Researcher: The target is an NAD(P)-binding domain-containing protein: MRIVVLGSTGPTGRQVLNTALHRGHEVVALARRPDAFSDVAHGSLEIRQADVRVPDTITSACREADAVISALGVRRGAPAGTLSAGAHAVVVAKPPRVAWTGTFGAGASGRRAGLLYDVILRLVLGGGFGDKAIADEVVTGSQGTVFHPVMLTDGPETGKATVVPLDVLDRSWRLMPPKVSRADVAAAMVTEVETPAYAGRAVAVY

The starting antibody Fv is: VH: QVQLQESGPGLVKPSQTLSLTCSFSGFSISDKGLEFGWIRQPSGKGLEWLAHIRWNDITFYNPSLKSRLTISKDTSKNQVSLKITSVTAADTAVYFCARALRRQRIYDSWGQGTLVTVSS VL: DIQMTQSTSSLSASVGDRVTITCRASQSIHGNLNWYQQKPGKAVKLLIYWASNLQSGVPSRFSGSGSGTDYTLTISSLQQEDFATYFCQQTENRPWTFGQGTKLEIK

Structure prediction before any mutation:
Amino acid sequence: MRIVVLGSTGPTGRQVLNTALHRGHEVVALARRPDAFSDVAHGSLEIRQADVRVPDTITSACREADAVISALGVRRGAPAGTLSAGAHAVVVAKPPRVAWTGTFGAGASGRRAGLLYDVILRLVLGGGFGDKAIADEVVTGSQGTVFHPVMLTDGPETGKATVVPLDVLDRSWRLMPPKVSRADVAAAMVTEVETPAYAGRAVAVY
Amino acid sequence: QVQLQESGPGLVKPSQTLSLTCSFSGFSISDKGLEFGWIRQPSGKGLEWLAHIRWNDITFYNPSLKSRLTISKDTSKNQVSLKITSVTAADTAVYFCARALRRQRIYDSWGQGTLVTVSS
Amino acid sequence: DIQMTQSTSSLSASVGDRVTITCRASQSIHGNLNWYQQKPGKAVKLLIYWASNLQSGVPSRFSGSGSGTDYTLTISSLQQEDFATYFCQQTENRPWTFGQGTKLEIK
């Protein structure tokens, strides 16, 4: 498949890029600089210049994609609406399959992650909770799948992560949720675009 | 050191087939992530892209010339070749081969070019 | 196909001049533009890629800018060795296409 990866310079995006390449896909990684990914030696990697602040660059890069996987994250202080603008730019390109990274504790996952986790999340996101929820709805409204991973780690792919739609999730945590590796989250997202199981839904990954 | 050298017939008669070869040194044409292109320049004119061949043998042709073009690789000789059938005076040009990096989509190395004249 | 237009086919300048060469795309190419230098009897040289990134070994007097459909190559202080023909190339969509060239000549 031809898979466009947003947020590919970030740690989750790097796992998506590597997983997709190892599974034999052609990957278009979006970056601001041409020397990005110099440490990745793979002939099926293409890099396209793109900037989330210029939505047309995202839409253009996503044309002719078989799938789009986004690991876009925003940090505290990012311009308002950055994630929702990225989601809209992707949807305008009308890719047949979308896997989008949300945040457990924001949007549909609510306050299930625990008190301490919620405090940490507010420090990281600041006032960005609404933007994440809007971006999630844009993606699910276009039949994309939104992934809400719990606490991310840099551990290896274990194959043991649980993927459960949020509307049937029966778990909550008092202080902190468990941890899930970025490699496992990346594997789940690549599998979803290969064989869609959760189109139009938000899922938890733990 | 990366080097590209074109070789061709110099003179070709109208209606014949033009054959060009690019020899590469300093790297293998099987190295992943590379594409190889042919570009021509008629005297006093701009550059015209003709064809690419990817390291994994995927080919791409200029649509206006596609019926007349064949690009190929010979990995054992580290060479890329182009054939143009049914040539006319309009095919008189300097012909360049070039190496492209697929990742950044740049021609990072070019040959010096070889002149081909189509004349009776 | 995306057409690339260099409206100036020939430009005269003196050593030390600041020179600007323009290139226009028929549609937005989002910075996917390269600049090349061609001298007679020499291999074509990549100067600038992704609109503004200087290739290794290219003098810092060369710079590129632009966005959308409009792009420029600038030589801040022209040197004797800079008299050449300059081409832009888009890599937004295949087929990759070139402008017709701008020849920079001695005034």
């Amino acid at each position: 498949m031809r898979i466009v990866v947003l947020g590919s310079t970030g740690p989750t995006g790097r796992q998506v890029l590597n997983t997709a390449l190892h599974r034999g896909h052609e990957v278009v990684a979006l970056a601001r600089r041409p020397d990005a990914f110099s440490d990745v030696a793979h002939g099926s990697l293409e890099i396209r210049q793109a900037d989330v602040r210029v939505p047309d660059t995202i839409t253009s890069a996503c044309r002719e994609a078989d799938a789009v996987i986004s690991a876009l994250g925003v940090r505290r202080g990012a311009p308002a609406g950055t994630l929702s603008a990225g989601a809209h730019a992707v949807v305008v390109a009308k890719p047949p399959r979308v896997a989008w990274t949300g945040t457990f504790g924001a949007g549909a996952s609510g306050r299930r992650a625990g008190l301490l986790y919620d405090v940490i999340l507010r420090l990281v996101l600041g006032g960005g909770f609404g933007d994440k929820a809007i971006a999630d709805e844009v993606v699910t409204g276009s039949q994309g799948t939104v992934f809400h991973p719990v606490m991310l780690t840099d551990g290896p792919e274990t194959g043991k992560a649980t993927v459960v739609p949020l509307d049937v999730l029966d778990r909550s945590w008092r202080l902190m949720p468990p941890k899930v590796s970025r490699a496992d989250v990346a594997a789940a997202m690549v599998t979803e675009v290969e064989t869609p199981a959760y189109a139009g839904r938000a899922v938890a990954v733990y | 050191q990366v080097q590209l050298q074109e070789s061709g017939p110099g003179l070709v008669k109208p209606s014949q087939t033009l054959s060009l070869t690019c020899s590469f040194s300093g790297f293998s044409i099987s190295d992943k992530g590379l594409e190889f292109g042919w570009i021509r320049q008629p005297s006093g004119k701009g550059l015209e892209w003709l064809a690419h061949i990817r390291w994994n043998d995927i080919t791409f042709y200029n649509p206006s010339l596609k019926s007349r073009l064949t690009i190929s690789k010979d990995t054992s000789k580290n060479q890329v070749s182009l054939k143009i059938t049914s040539v006319t005076a309009a095919d008189t040009a300097v012909y360049f081969c070039a190496r492209a990096l697929r990742r950044q989509r740049i021609y990072d190395s070019w040959g010096q070019g070889t002149l081909v004249t189509v004349s009776s | 196909d995306i057409q690339m237009t260099q409206s100036t086919s020939s430009l005269s300048a003196s050593v030390g001049d600041r020179v600007t060469i323009t290139c226009r795309a028929s549609q937005s190419i989002h910075g996917n533009l390269n600049w090349y230098q061609q001298k007679p009897g020499k291999a074509v040289k990549l100067l600038i890629y992704w609109a503004s990134n200087l290739q290794s070994g290219v003098p810092s007097r060369f710079s590129g800018s632009g966005s959308g459909t409009d792009y420029t190559l600038t030589i801040s202080s022209l040197q004797q060795e800079d008299f050449a023909t300059y081409f832009c190339q888009q890599t937004e969509n295949r087929p990759w296409t070139f402008g017709q060239g701008t020849k920079l000549e001695i005034k």

Where do they meet?

Modeller: Mainly along the target's Leu45 to Gln49 strand and the preceding loop, which includes Pro34. Antibody residues carry HC or LC for heavy or light chain, target residues have no prefix, and numbering is sequential along each chain. All structures and binding effects here are computed, not measured.

Researcher: LC Trp50 rests against Arg33, Pro34, Ile47, Arg48 and Gln49. How does predicted affinity change with LC W50D?

Modeller: It falls sharply, and no reliable binding arrangement emerges. A small, charged aspartate probably cannot replace the ring's broad packing surface.

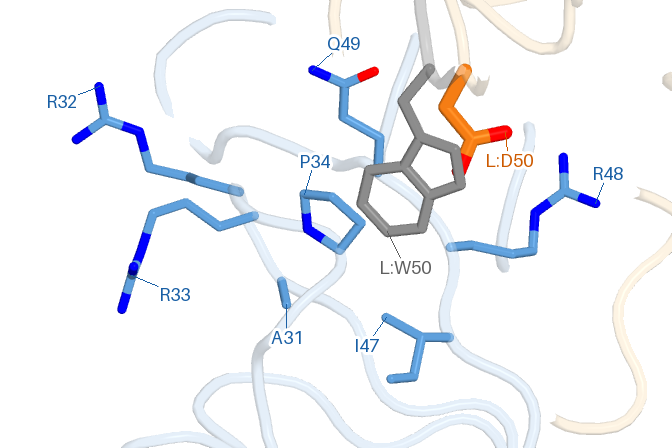
LC W50D near Pro34 and Ile47, with the old side chain gray, the new orange and target residues blue. Each close-up shows one of several predicted models, with close polar atoms joined by dashes; the text goes by what most predictions agree on, which may be fewer bonds.

Researcher: LC Asn32 grazes Arg48 and Gln49, while HC Ile58 and LC Asn93 make no lasting contact. Is binding up, down or flat with HC I58V plus LC N32D/N93S?

Modeller: Up, in the prediction, making this the running best. LC Asp32 forms a salt bridge with Arg48, and HC Arg103 gains a hydrogen bond to the His42 backbone. The other two positions still make no lasting contact, so charge pairing is the likeliest cause, though it is not isolated.

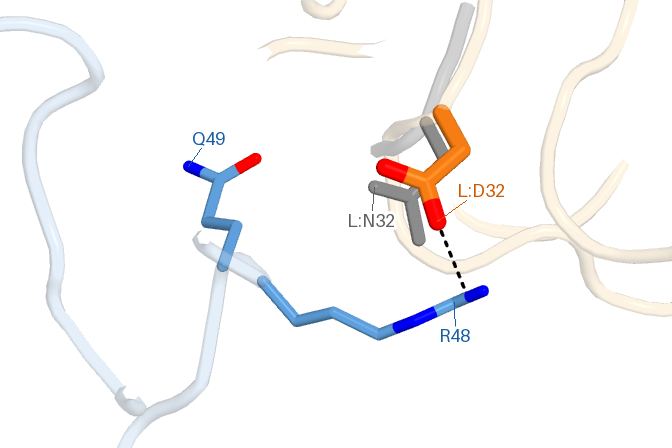
LC N32D beside Arg48 and Gln49.

Researcher: HC Arg102 lies near Arg2, pairs with Glu26 and hydrogen-bonds to the Gly43 and Ser44 backbone. LC Gly31 brushes Gln49. How would a version with HC R102K and LC G31K compare?

Modeller: Its predicted affinity is far lower, with no dependable fit. Lysine may miss arginine's hydrogen bonds, or crowd the space where glycine sat.

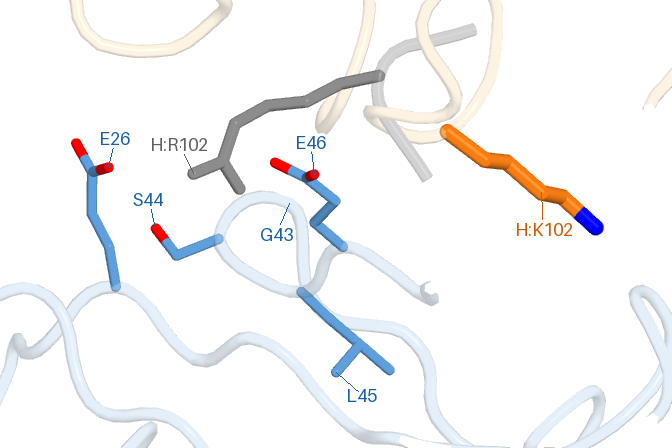
HC R102K near Glu26, Gly43 and Ser44.

Researcher: HC Gly33 just reaches Gly43. Does HC G33E strengthen binding?

Modeller: No, modelled binding gets much weaker, and the antibody's placement is uncertain. There may be no room for glutamate against this target loop.

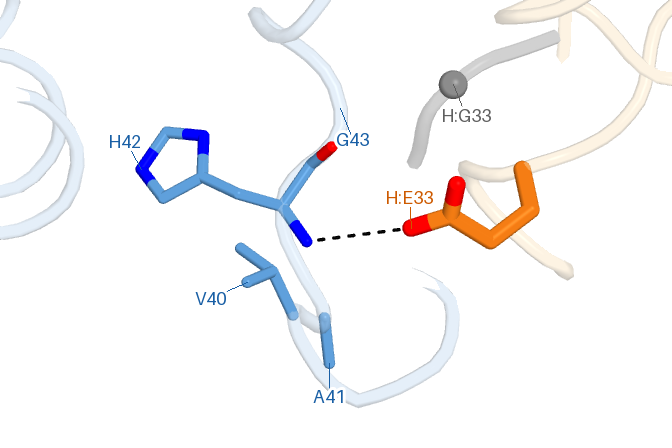
HC G33E beside Val40 to Gly43.

Researcher: Does HC G33D, a shorter acid at that same glycine by Gly43, reduce affinity?

Modeller: Yes, predicted affinity drops heavily, again without a convincing complex. Shortening the acid is no remedy, so charge, bulk or lost glycine flexibility could each be responsible.

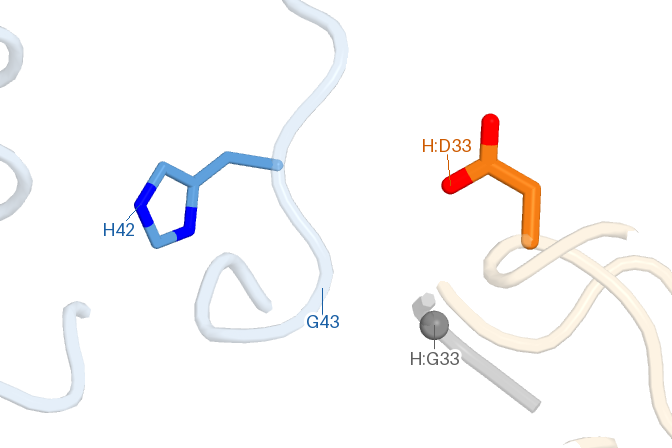
HC G33D beside His42 and Gly43.

Researcher: LC Tyr49 leans on Pro34, while HC Gly33 and HC Arg102 meet the loop at Gly43. What happens to predicted affinity with HC G33A/R102A plus LC Y49M?

Modeller: It falls steeply, leaving no trustworthy contacts to inspect. Losing arginine's polar bonds, the aromatic ring or glycine's compactness might each contribute.

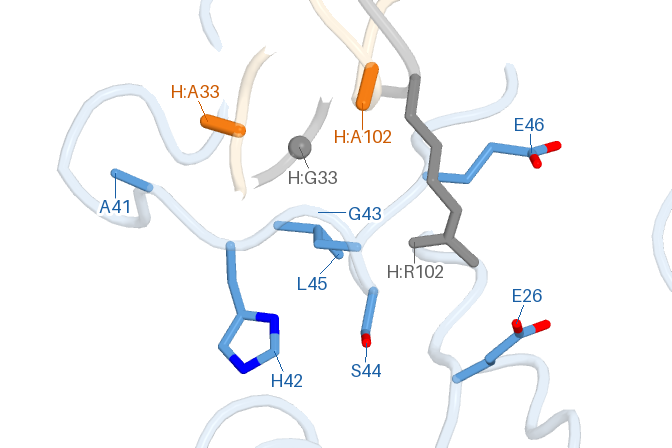
HC G33A/R102A near Glu26, Gly43 and Ser44.

Researcher: HC R102T alone replaces the arginine that holds Glu26, Gly43 and Ser44. Up, down or flat?

Modeller: About flat, as computed, so the running best stays. HC Thr102 only skims Gly43, Leu45 and Glu46. HC Arg54 gains a salt bridge to Glu46, though near the positive Arg2, and LC Asp32 hydrogen-bonds to Gln49, while LC Trp50 loses its Arg48 packing. The gains may offset the losses.

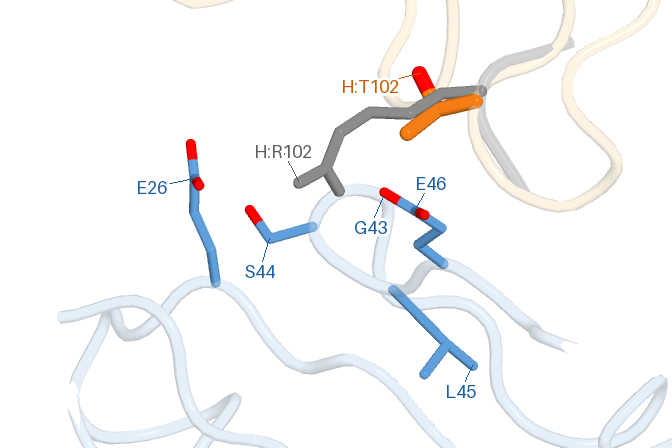
HC R102T near Glu26, Gly43 and Glu46.

Researcher: HC Arg103 hydrogen-bonds to the backbone of Phe37, Val40 and His42, and both packs and pairs backbones with Ile47. HC Gly33 borders Gly43. How would HC G33S/R103G compare?

Modeller: Much lower affinity is expected, with no clear docking position. Removing arginine's grip on the loop plausibly hurts, but the serine may too.

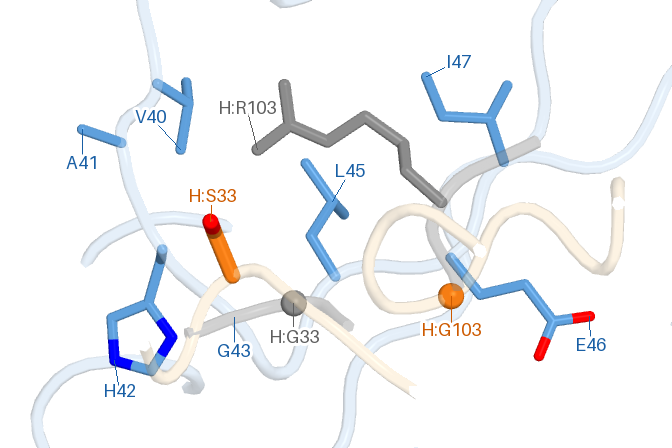
HC G33S/R103G near Val40, His42 and Ile47.

Researcher: Does HC R102G, removing the side chain that reaches Glu26 and Ser44, strengthen binding?

Modeller: No, predicted binding is far weaker, and the complex is poorly defined. Since threonine is tolerated, the lost charge seems an insufficient explanation. Glycine may make this CDR-H3 loop too flexible.

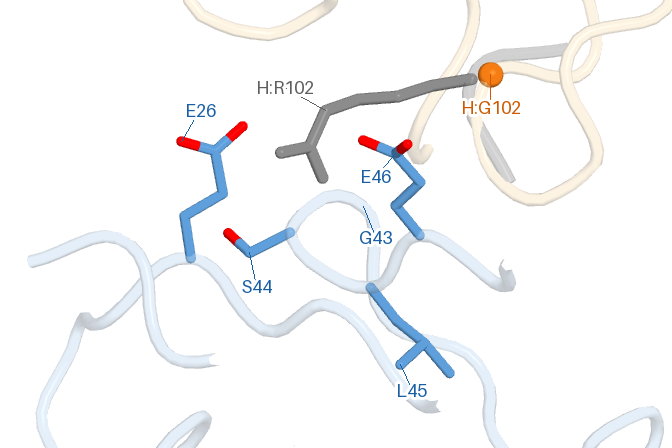
HC R102G near Glu26 and Ser44.

Researcher: HC Gln104 hydrogen-bonds to the Pro34 backbone. Does HC Q104L reduce affinity?

Modeller: No, it raises predicted affinity and joins the running best. Leucine settles against Pro34, while HC Arg103 loses its His42 bond. Covering proline's nonpolar ring is probably worth more than a hydrogen bond that competes with water.

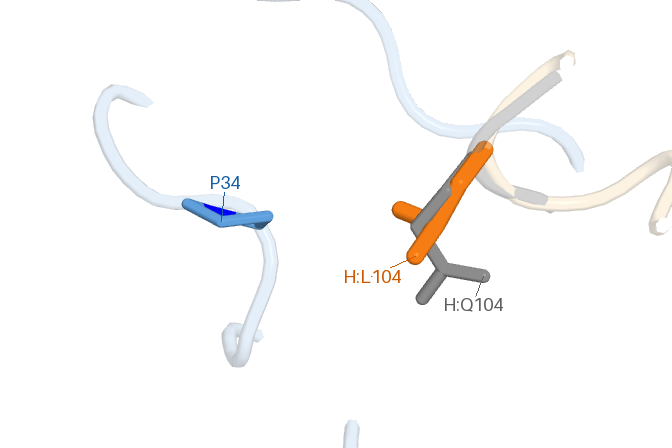
HC Q104L beside Pro34.

Researcher: HC Arg103 still holds Phe37, Val40 and Ile47. Describe the change in predicted affinity from HC R103S.

Modeller: It falls. Serine keeps only the backbone pairing with Ile47, apparently being too short to pack there or reach the loop's backbone.

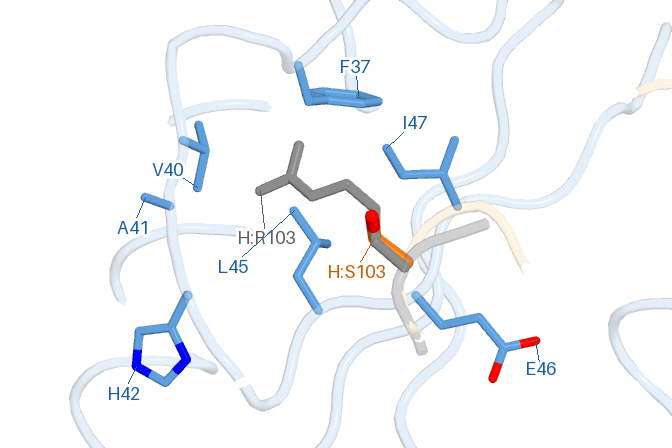
HC R103S near Phe37, Val40 and Ile47.

Researcher: LC Tyr49 and LC Trp50 both cover Pro34, with the tryptophan extending over the strand. Up, down or flat for LC Y49V/W50T?

Modeller: Down, by prediction. Valine loses steady contact, and threonine merely brushes Pro34 and Gln49. HC Leu104 picks up Ile47, but HC Arg102 loses its Ser44 bond. The smaller side chains likely leave too much surface uncovered.

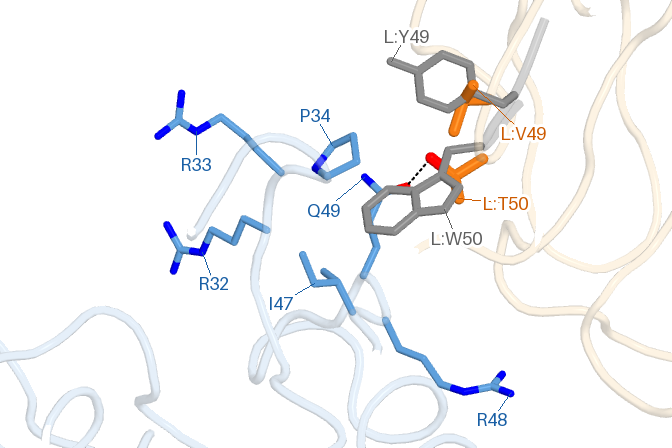
LC Y49V/W50T near Pro34 and Gln49.

Researcher: HC Lys32 grazes Gly43, and HC Arg102 retains its bonds to Glu26, Gly43 and Ser44, close to Arg2. Imagine HC K32P/R102L. How does it compare?

Modeller: Its modelled affinity is higher, and it becomes the running best. Proline only grazes Gly43 and leucine Glu46, so new contacts do not explain the gain. Proline might stiffen its loop, or leucine relieve repulsion from Arg2, but neither mutation appears alone.

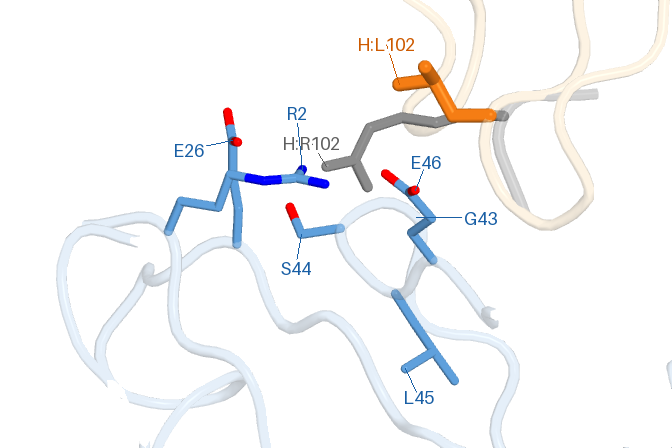
HC R102L near Arg2, Glu26 and Glu46.

Researcher: LC Glu92 holds Arg48 by a salt bridge and a backbone hydrogen bond, and also bonds to Ser60. LC Trp50 spans loop and strand. Does LC W50Y/E92D strengthen binding?

Modeller: No, computed binding weakens greatly. Tyrosine keeps Pro34 and Gln49 and hydrogen-bonds to the Ile47 backbone, but packs less widely. Aspartate scarcely reaches Arg48 or Ser60. Both mutations preserve chemical class, suggesting that reach matters at one or both positions.

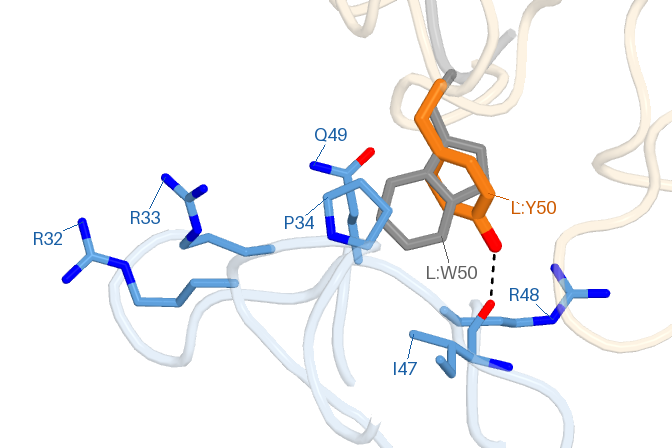
LC W50Y near Pro34, Ile47 and Gln49.

Researcher: HC Arg105 lies against Glu46 and the like-charged Arg48, forming a salt bridge with the former and a hydrogen bond to the Ile47 backbone. HC Leu102 skims Glu46, and LC Tyr49 covers Pro34. Does HC L102Q/R105W with LC Y49F reduce affinity?

Modeller: Yes, a large reduction is predicted, with no credible bound arrangement. Tryptophan cannot supply the Glu46 salt bridge, a plausible cause, although the other mutations may contribute.

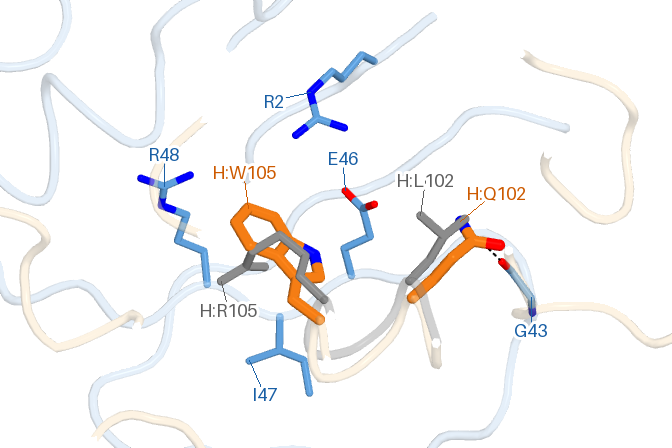
HC L102Q/R105W near Glu46, Ile47 and Arg48.

Researcher: HC Pro32 sits lightly on Gly43, and HC Arg105 grips the strand from Glu46 to Arg48. What does HC P32S/R105L do to predicted affinity?

Modeller: It falls sharply, and placement is again unreliable. Both variants lacking HC Arg105 fare badly, which suggests its polar bonds matter, though losing proline could also cost something.

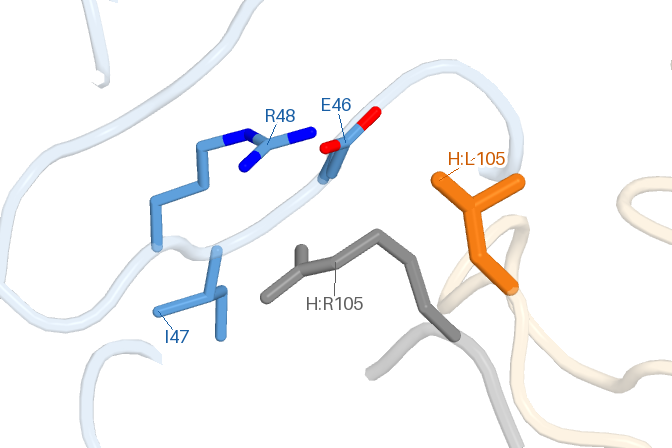
HC R105L beside Glu46, Ile47 and Arg48.

Researcher: Which design ranks highest overall?

Modeller: The one carrying HC K32P/I58V/R102L/Q104L and LC N32D/N93S: VH: QVQLQESGPGLVKPSQTLSLTCSFSGFSISDPGLEFGWIRQPSGKGLEWLAHIRWNDVTFYNPSLKSRLTISKDTSKNQVSLKITSVTAADTAVYFCARALLRLRIYDSWGQGTLVTVSS VL: DIQMTQSTSSLSASVGDRVTITCRASQSIHGDLNWYQQKPGKAVKLLIYWASNLQSGVPSRFSGSGSGTDYTLTISSLQQEDFATYFCQQTESRPWTFGQGTKLEIK

Its predicted binding is far better than the starting design's, with moderate confidence in the interface.

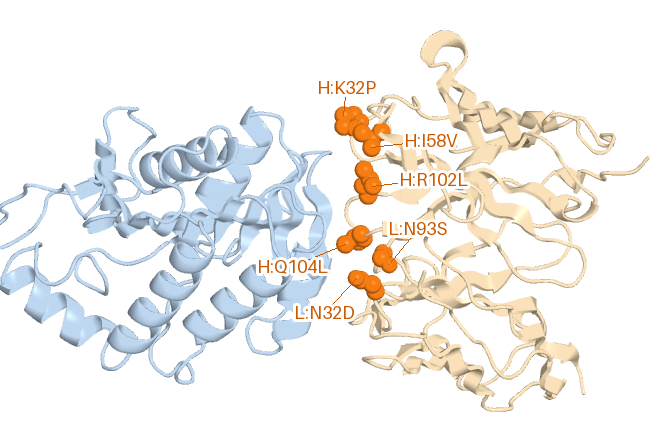
The final complex, with the target pale blue, the binder pale orange and side chains that differ from the start as orange spheres.

Researcher: What does this target want from a binder?

Modeller: The predictions favor broad packing around Pro34, from LC Trp50 and HC Leu104 alongside LC Tyr49. They favor arginine at HC 103 to reach the loop's backbone. On evidence from combined mutations, they also favor complementary charges along the strand: HC Arg105 for Glu46, and LC Asp32 and LC Glu92 for Arg48. HC 102 needs no charge, accepting threonine or, alongside HC Pro32, leucine. The changes to avoid are glycine at HC 102, acids in place of HC Gly33, and smaller side chains at LC 50 or HC 103.